Interviewer: The target is a bacterial DUF559 domain-containing protein, with this sequence: MAALYSFAFVEENMQQYNKNLKSNARRLRRDMTLQECRLWYDFLKKLPIPVYRQRMLGNYIVDFYIASKKLVIEIDGAQHQMAENRLADAERDKVLHDRGMTIKRYSNQDINRNFIAVCEDLLKTLGVTVDQMKK

The starting nanobody is: QVQLQESGGGLVQAGGSLRLSCAASGTDSDVIATGWYRQAPGKQREWVAGIWLSGSTDYADFVKGRFTISRDNAKNTVFLQMNSLKPEDTAVYYCNRLDLANLADDGPWGKGTQVTVSS

Predicted complex (target, then binder):
Amino acid sequence: MAALYSFAFVEENMQQYNKNLKSNARRLRRDMTLQECRLWYDFLKKLPIPVYRQRMLGNYIVDFYIASKKLVIEIDGAQHQMAENRLADAERDKVLHDRGMTIKRYSNQDINRNFIAVCEDLLKTLGVTVDQMKK
Amino acid sequence: QVQLQESGGGLVQAGGSLRLSCAASGTDSDVIATGWYRQAPGKQREWVAGIWLSGSTDYADFVKGRFTISRDNAKNTVFLQMNSLKPEDTAVYYCNRLDLANLADDGPWGKGTQVTVSS
């Protein structure tokens, strides 16, 4: 009887701890950049398939995720060009690839200067044809 | 808002050719793709061909090898060259654009241009 109380108490505390970790993860999520906002509001939000923002996949938070296609979409700022950030990105990409994800990565410049080309590339990656977008 | 006008239709004998034009005017929007569609009497509108901003093209199976879509960016015009026309190609032909303002919308359709292929 005392051991069962101890396990039940520990299990309840572990569930509360897990909720605290999820709350902390949400606080660690950042506001979207201007480029992420543009991609979300001007394109991804309008798609006829669910797109998730700042989705947690395992231990990583990705900018956008399309579950039906296992597609991760990332917009990289200038700091991802540094060698240490590229090594961390490569390890993260390997983990996501091992889980069956496809990763599409765009620079801020791609969004700022080539936005429609980004939209076209994403539509083709999703397998959407021109006929499926207009009826 | 961009306004589209179809032209170039007409009456042609089977085996003949026509070239349709889709001219855009009005307020520009960010165009992703332009498509040609057709509707025969009593049938639903069906997609025929499309051209992406990149210049990449796609065709419906029933027109493959006979129709060619192209674009003249200087004139803001998309063309459909229709060769080896068959009576089954008789329809009103429409163009429409996929842009950021109408990704999942029906969007407005123009009056179209009639293509009639006699046997």
């Amino acid at each position: 009887m005392a051991a069962l109380y101890s396990f039940a108490f520990v299990e309840e505390n572990m569930q509360q701890y897990n909720k605290n970790l999820k709350s902390n993860a949400r606080r660690l999520r950042r506001d979207m950049t201007l480029q992420e906002c543009r991609l979300w509001y001007d394109f991804l939000k309008k798609l006829p398939i669910p797109v998730y923002r700042q989705r947690m996949l395992g231990n990583y938070i990705v900018d956008f995720y399309i579950a039906s296609k296992k597609l991760v979409i990332e917009i990289d700022g200038a700091q991802h060009q540094m060698a240490e950030n590229r090594l961390a990105d490569a390890e993260r990409d390997k983990v996501l690839h091992d889980r069956g994800m496809t990763i599409k990565r765009y620079s801020n410049q791609d969004i700022n200067r080539n936005f429609i080309a980004v939209c076209e590339d994403l539509l083709k990656t999703l397998g959407v044809t021109v006929d499926q977008m207009k009826k | 808002q961009v306004q589209l006008q179809e032209s170039g239709g007409g009456l042609v004998q089977a085996g003949g050719s026509l070239r349709l034009s889709c001219a855009a005017s009005g307020t520009d929007s960010d165009v992703i793709a332009t498509g040609w569609y057709r509707q025969a009497p009593g049938k639903q509108r069906e997609w025929v061909a499309g051209i992406w901003l990149s210049g990449s093209t796609d065709y419906a199976d029933f027109v493959k090898g006979r129709f060619t879509i192209s674009r003249d960016n200087a004139k803001n015009t998309v063309f459909l060259q229709m060769n080896s026309l068959k009576p089954e190609d008789t329809a009103v032909y429409y163009c429409n654009r996929l842009d950021l303002a109408n990704l999942a919308d029906d969007g407005p359709w123009g009056k179209g241009t009639q293509v009639t292929v006699s046997s």

Designer: Every structure and binding effect here is a prediction from computer-modelled interfaces, not a measurement.

Interviewer: Numbering each chain sequentially, what does Ser29Asp + Thr34Met + Gly107Ala do to the nanobody?

Designer: It is predicted to destabilize the complex severely, leaving no reliable binding arrangement. In the starting design, Ser29 and Thr34 in CDR1 have no lasting contact with the target, and Gly107 in CDR3 only grazes the target's Lys134. The contacts don't explain the loss.

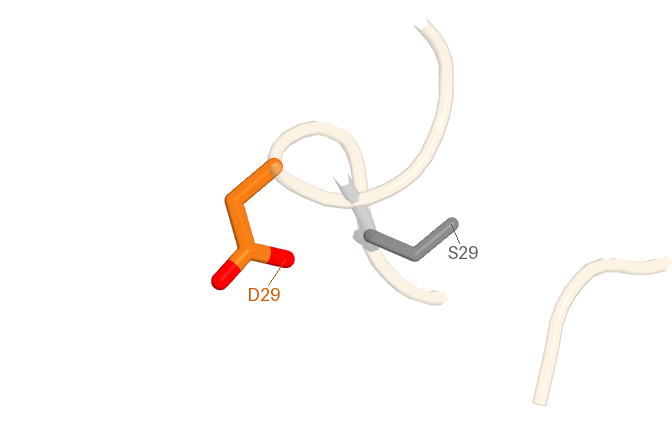
Ser29Asp overlaid on the earlier pose, with no target residue close enough to draw; close-ups show old side chains gray, new ones orange and target residues blue. These views use one predicted model apiece and draw its polar contacts as dashes; a bond that most other predictions lack is treated as absent in the text.

Interviewer: What about Ile32Thr + Ser54Leu?

Designer: That is predicted to be very harmful, and the binder's placement becomes uncertain. Ile32 lies against the target's Glu120 and Leu123, while Ser54 in CDR2 hydrogen-bonds to Glu120, including through the backbone. Threonine offers less nonpolar surface and leucine has no hydroxyl, so either could be responsible.

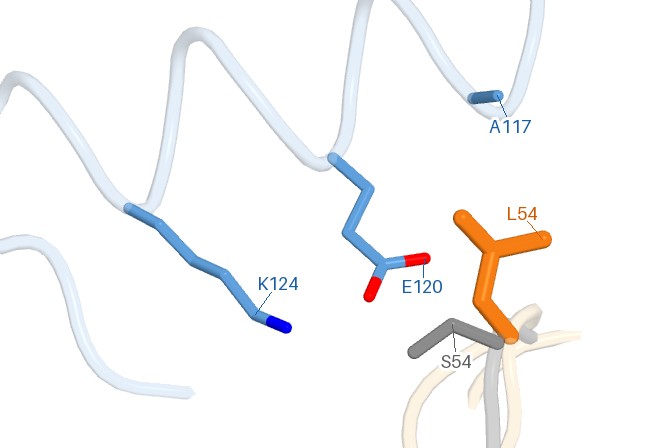
Ser54Leu overlaid on the earlier pose, near target Ala117, Glu120 and Lys124.

Interviewer: And Asp30Ser + Ser56Lys + Ala104Ser?

Designer: Strong destabilization is predicted, with no dependable pose. Asp30 rests on the target's Ile116, Ser56 brushes its Glu120 and Lys124, and Ala104 brushes its Lys46. A new lysine might repel Lys124, though this mutant can't separate the causes.

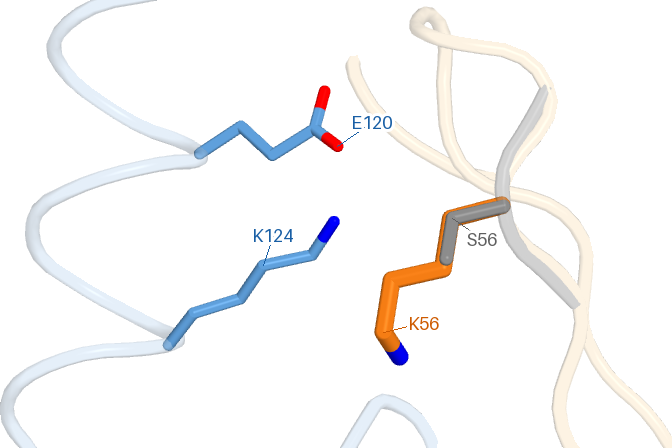
Ser56Lys overlaid on the earlier pose, beside target Glu120 and Lys124.

Interviewer: How does Ala33Ile + Leu98Ala fare?

Designer: It is predicted to be highly harmful, and the model cannot settle on a complex. Leu98 in CDR3 leans on the target's Met133, a hydrophobic contact that alanine may be too short to keep. Ala33 just reaches the target's Val130, where isoleucine could be crowded.

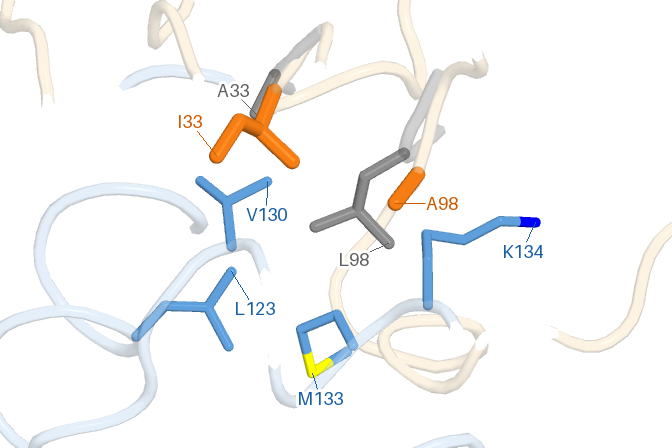
Leu98Ala and Ala33Ile overlaid on the earlier pose, with target Leu123, Val130, Met133 and Lys134.

Interviewer: What happens with Asp30Asn + Leu100Thr?

Designer: The pair is predicted to destabilize the complex greatly, so no new contacts can be trusted. Leu100 sits against the target's Phe43, Phe115 and Ile116, with a backbone hydrogen bond to Lys46. Small, polar threonine probably covers that patch poorly, but Asp30, against Ile116, loses its charge at the same time.

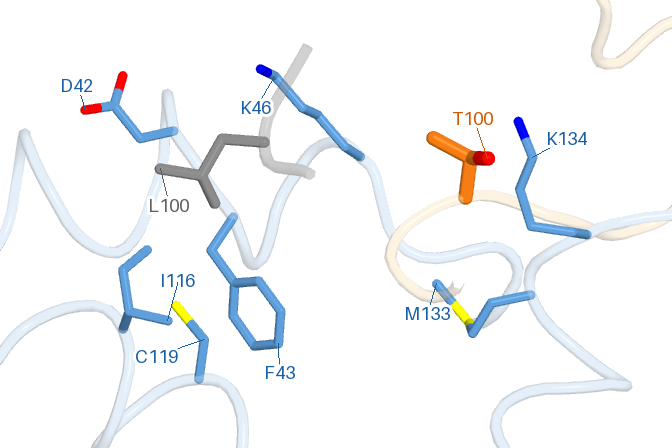
Leu100Thr overlaid on the earlier pose, near target Phe43, Lys46, Ile116 and Cys119.

Interviewer: And Leu98Phe + Asn102Trp + Leu103Gln?

Designer: Those are predicted to be very harmful, leaving the docking unresolved. Leu103 covers the target's Phe43, Lys46 and Met133, and glutamine would bring a polar amide onto that largely greasy surface. Bulky rings may also fit poorly at Leu98, beside Met133, and at Asn102, which skims the target's Lys134.

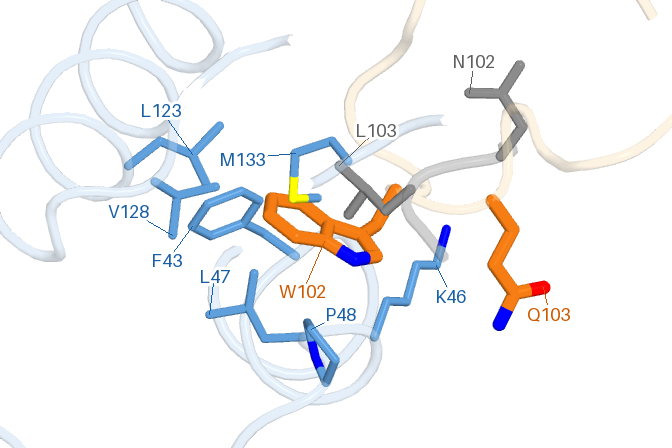
Asn102Trp and Leu103Gln overlaid on the earlier pose, with target Phe43, Lys46, Leu123 and Met133.

Interviewer: What does Ser29Asp + Leu53Asn + Asp105Asn do?

Designer: It is predicted to stabilize the complex and becomes the baseline. Asp29 stays clear of the target, Asn53 rests on the target's Ile116 as leucine did, and Asn105 keeps the backbone hydrogen bond to its Lys134. The binder's framework Tyr37 loses contact with Lys134. These contacts don't account for the gain, and no single mutation can take credit.

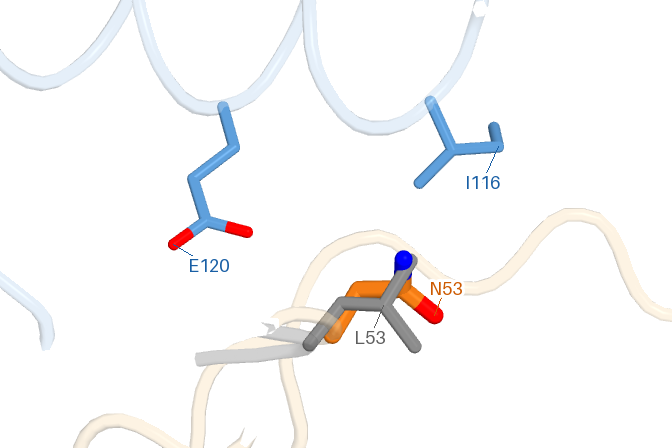
Leu53Asn beside target Ile116 and Glu120.

Interviewer: From there, what about Ile32Leu + Asn53Leu + Leu103Ile?

Designer: A large destabilization is predicted. Ile32 spans the target's Ile116, Cys119, Glu120 and Leu123, whereas Leu32 reaches only Ile116. Leu53 still meets Ile116, and Ile103 retains the target's Phe43 and Lys46. That suggests side-chain shape matters at binder position 32, although the mutation isn't isolated.

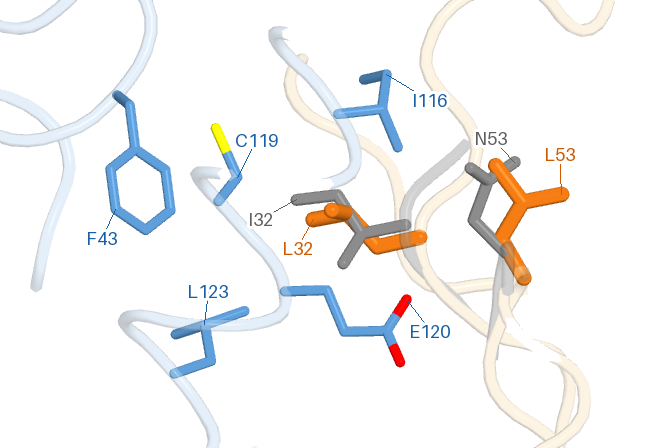
Ile32Leu and Asn53Leu with target Phe43, Ile116, Cys119, Glu120 and Leu123.

Interviewer: And Thr34Met + Gly107Ala?

Designer: They are predicted to be harmless but no real help, so the baseline stays. Met34 gains a faint touch on the target's Val130, position 107 remains out of contact, and the binder's Tyr37 returns to the target's Lys134. With Asp29 present, this includes every mutation of the first mutant, so their effect apparently depends on the surrounding sequence.

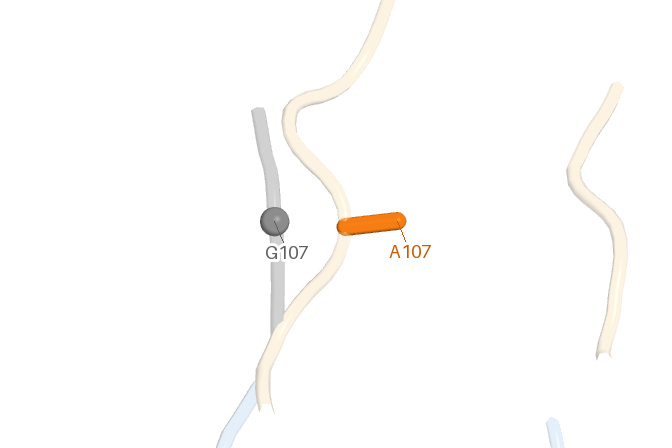
Gly107Ala, with no target residue close enough to draw.

Interviewer: What about Thr34Met + Ala104Gly + Gly107Ala?

Designer: Predicted stability is essentially unchanged, and the mutant isn't kept. Met34 again grazes the target's Val130, Gly104 gives up alanine's light contact with its Lys46, and Ala107 brushes its Lys134. Such marginal contacts seem to count for little.

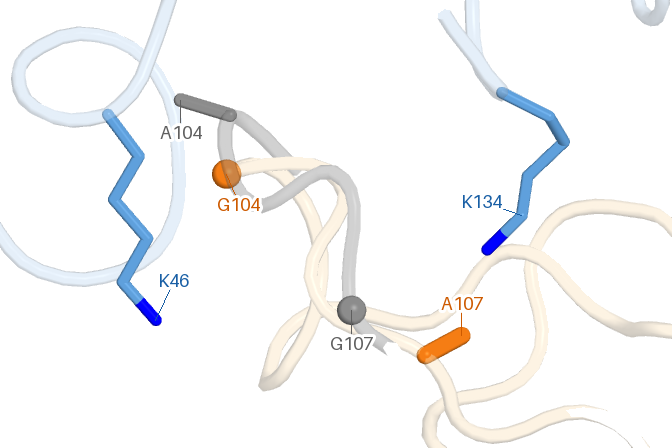
Ala104Gly and Gly107Ala with target Lys46 and Lys134.

Interviewer: How does Asp58Leu + Leu103Met + Asn105Asp fare?

Designer: It is predicted to be very harmful, with no credible docking. Asp58 in CDR2 has no steady partner, Leu103 lies on the target's Phe43 and Lys46, and Asn105 makes the backbone bond to its Lys134. Aspartate made that bond in the starting design too, so the reversion alone is an unlikely explanation. Flexible methionine may fit less snugly than leucine.

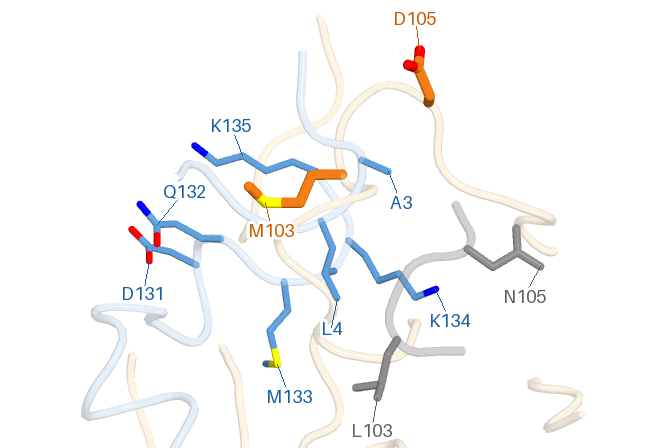
Leu103Met and Asn105Asp overlaid on the earlier pose, with target residues including Met133, Lys134 and Lys135.

Interviewer: And Ile32Pro + Ile51Val + Ala104Arg?

Designer: The complex is predicted to be heavily destabilized, its geometry uncertain. Proline could bend CDR1 and lose Ile32's fit along the target helix from Ile116 to Leu123. Arginine would put positive charge where Ala104 skims the target's Lys46. Ile51 has no stable contact to lose.

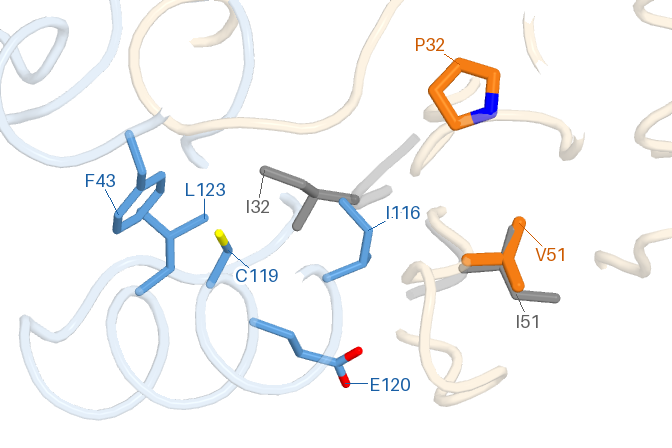
Ile32Pro and Ile51Val overlaid on the earlier pose, near target Ile116, Cys119, Glu120 and Leu123.

Interviewer: What happens with Leu98Glu + Leu103Glu + Asn105His?

Designer: That combination is predicted to be severely harmful, and no convincing pose emerges. The leucines cover the target's Met133 and Phe43, where burying carboxylates would probably be costly, even with its Lys46 nearby. Whether His105 could keep the backbone bond to the target's Lys134 is unknown.

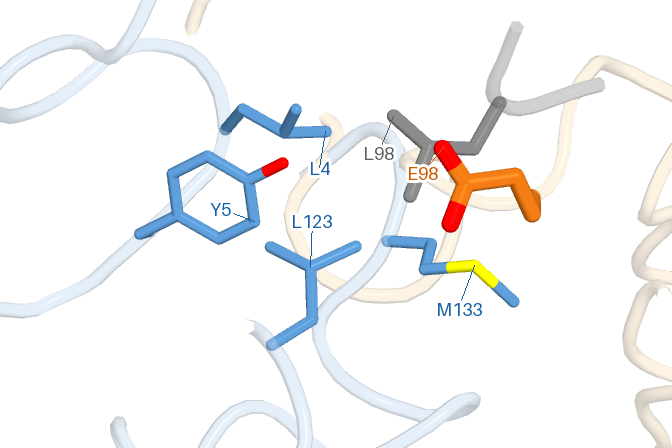
Leu98Glu overlaid on the earlier pose, near target Leu4, Tyr5, Leu123 and Met133.

Interviewer: And Asp28Ile + Thr34Met + Ala104Gly?

Designer: This is predicted to be helpful, and it becomes the baseline. Position 28 in CDR1 stays off the target, Met34 grazes the target's Val130, and Gly104 lightly meets its Pro48 as well as Lys46. Met34 and Gly104 brought no gain alongside Ala107, so Ile28 may contribute, perhaps through loop shape. The contacts offer no clear explanation.

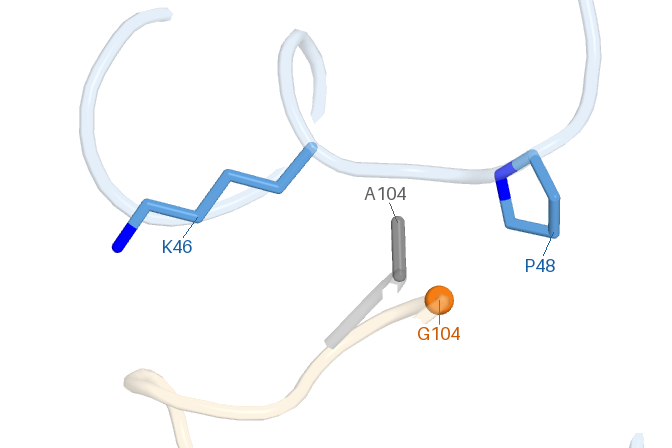
Ala104Gly beside target Lys46 and Pro48.

Interviewer: What does Ser56Asp + Gly107Ala do?

Designer: It is predicted to stabilize the complex, and both mutations join the baseline. Ser56's hydrogen bond to the target's Lys124 becomes a salt bridge, although Asp56 also sits near the like-charged Glu120. Ala107 gains only a glancing contact with the target's Lys134. The salt bridge is the likelier cause, since Ala107 appeared in mutants with no gain, but Asp56 never appears alone.

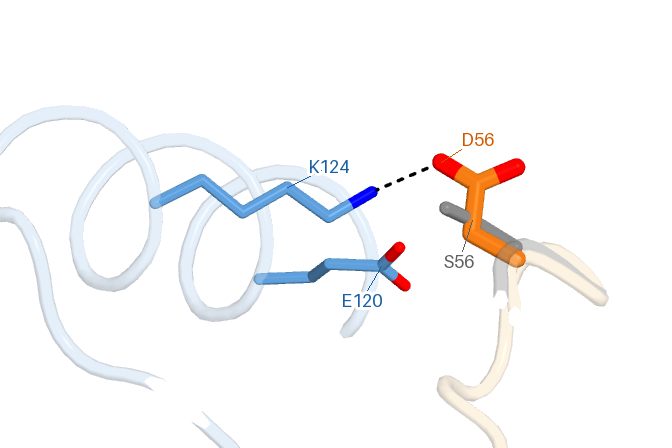
Ser56Asp with target Glu120 and Lys124.

Interviewer: How about Asp29Phe + Ser54Lys + Leu98Arg?

Designer: The prediction is that it is very harmful, with no trustworthy arrangement. Lysine might attract the target's Glu120, but it removes the small hydroxyl Ser54 offers that residue. Arginine puts charge where Leu98 meets the target's Met133, and phenylalanine adds bulk where Asp29 now skims its Ile116. Any of these could contribute.

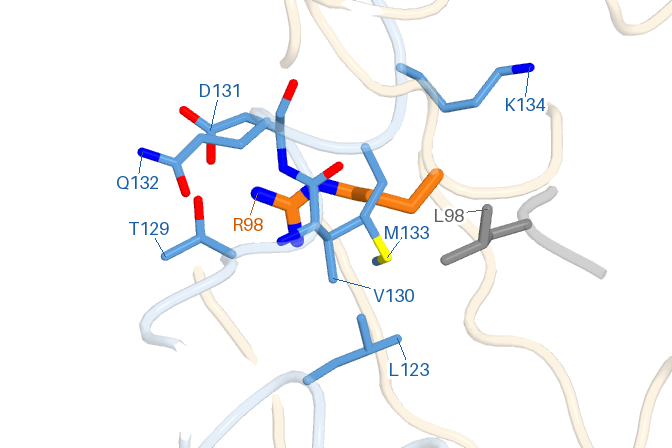
Leu98Arg overlaid on the earlier pose, near target Leu123, Val130, Met133 and Lys134.

Interviewer: And Gly50Ala + Ile51Leu + Arg97Asp?

Designer: They are predicted to destabilize the complex sharply, and the binder has no definite placement. Gly50 and Ile51 in CDR2 only brush the target's Val130, and Arg97 in CDR3 has no steady contact. The contacts explain little, though crowding or the charge reversal might disturb the nanobody's own structure.

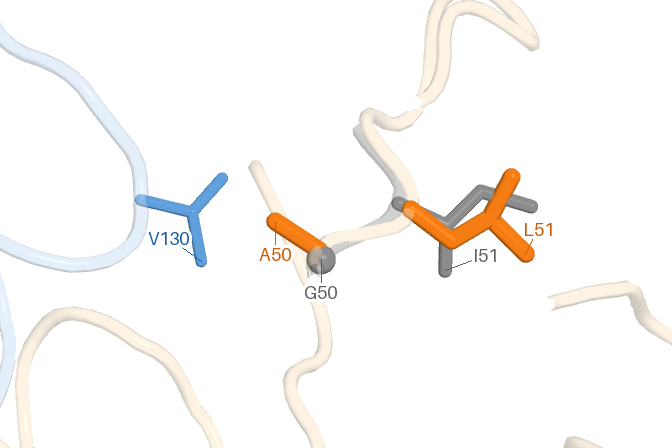
Gly50Ala and Ile51Leu overlaid on the earlier pose, beside target Val130.

Interviewer: What about Ala33Arg + Ser54Tyr?

Designer: This pair is predicted to be highly harmful, again without a reliable pose. Ala33 now just reaches the target's Met133, and Ser54 hydrogen-bonds to its Glu120. Both replacements are much larger and may not fit. Every mutant enlarging either position fares badly, though always with other mutations present.

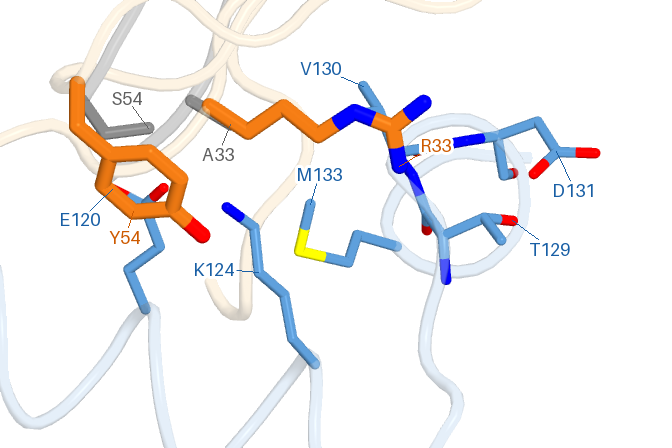
Ala33Arg and Ser54Tyr overlaid on the earlier pose, with target Glu120, Lys124, Val130 and Met133.

Interviewer: Which design is best overall?

Designer: The baseline carrying Asp28Ile + Ser29Asp + Thr34Met + Leu53Asn + Ser56Asp + Ala104Gly + Asp105Asn + Gly107Ala. It is predicted to form a far more stable complex than the starting design, with a confidently modelled interface.

Its sequence is: QVQLQESGGGLVQAGGSLRLSCAASGTIDDVIAMGWYRQAPGKQREWVAGIWNSGDTDYADFVKGRFTISRDNAKNTVFLQMNSLKPEDTAVYYCNRLDLANLGNDAPWGKGTQVTVSS

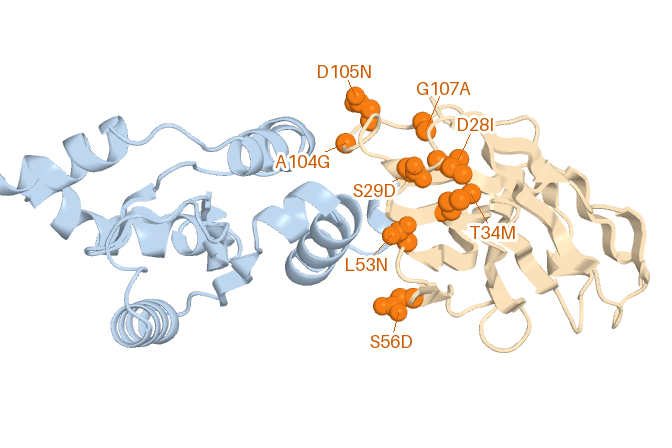
The final complex, with the target pale blue, the binder pale orange and side chains that differ from the start as orange spheres.

Interviewer: So what does this target want from a binder?

Designer: The predictions favor well-fitted hydrophobic side chains on its helices. The binder's Ile32 lies along the target's Ile116, Cys119, Glu120 and Leu123. In CDR3, Leu98 covers the target's Met133, Leu100 its Phe115 and Ile116, and Leu103 its Phe43 and Lys46. The binder's Trp52, never mutated here, spans Glu120, Leu123, Lys124, Thr129 and Val130 on the target, while its Trp47 meets Asp131 and its Tyr37 and Asn96 meet Lys134.

Around that core, they favor compact polar residues in CDR2: Asn53 and Ser54 hydrogen-bonding to the target's Glu120, through the backbone in Asn53's case, and Asp56 pairing with its Lys124.

They disfavor bulk at binder positions 33 and 54, positive charge near the target's lysines, and replacing Ile32 or those CDR3 leucines, even with similar residues. Because every mutant combines mutations, these preferences are inferences. The predicted gains all come from mutants that leave that hydrophobic core intact and change its edges.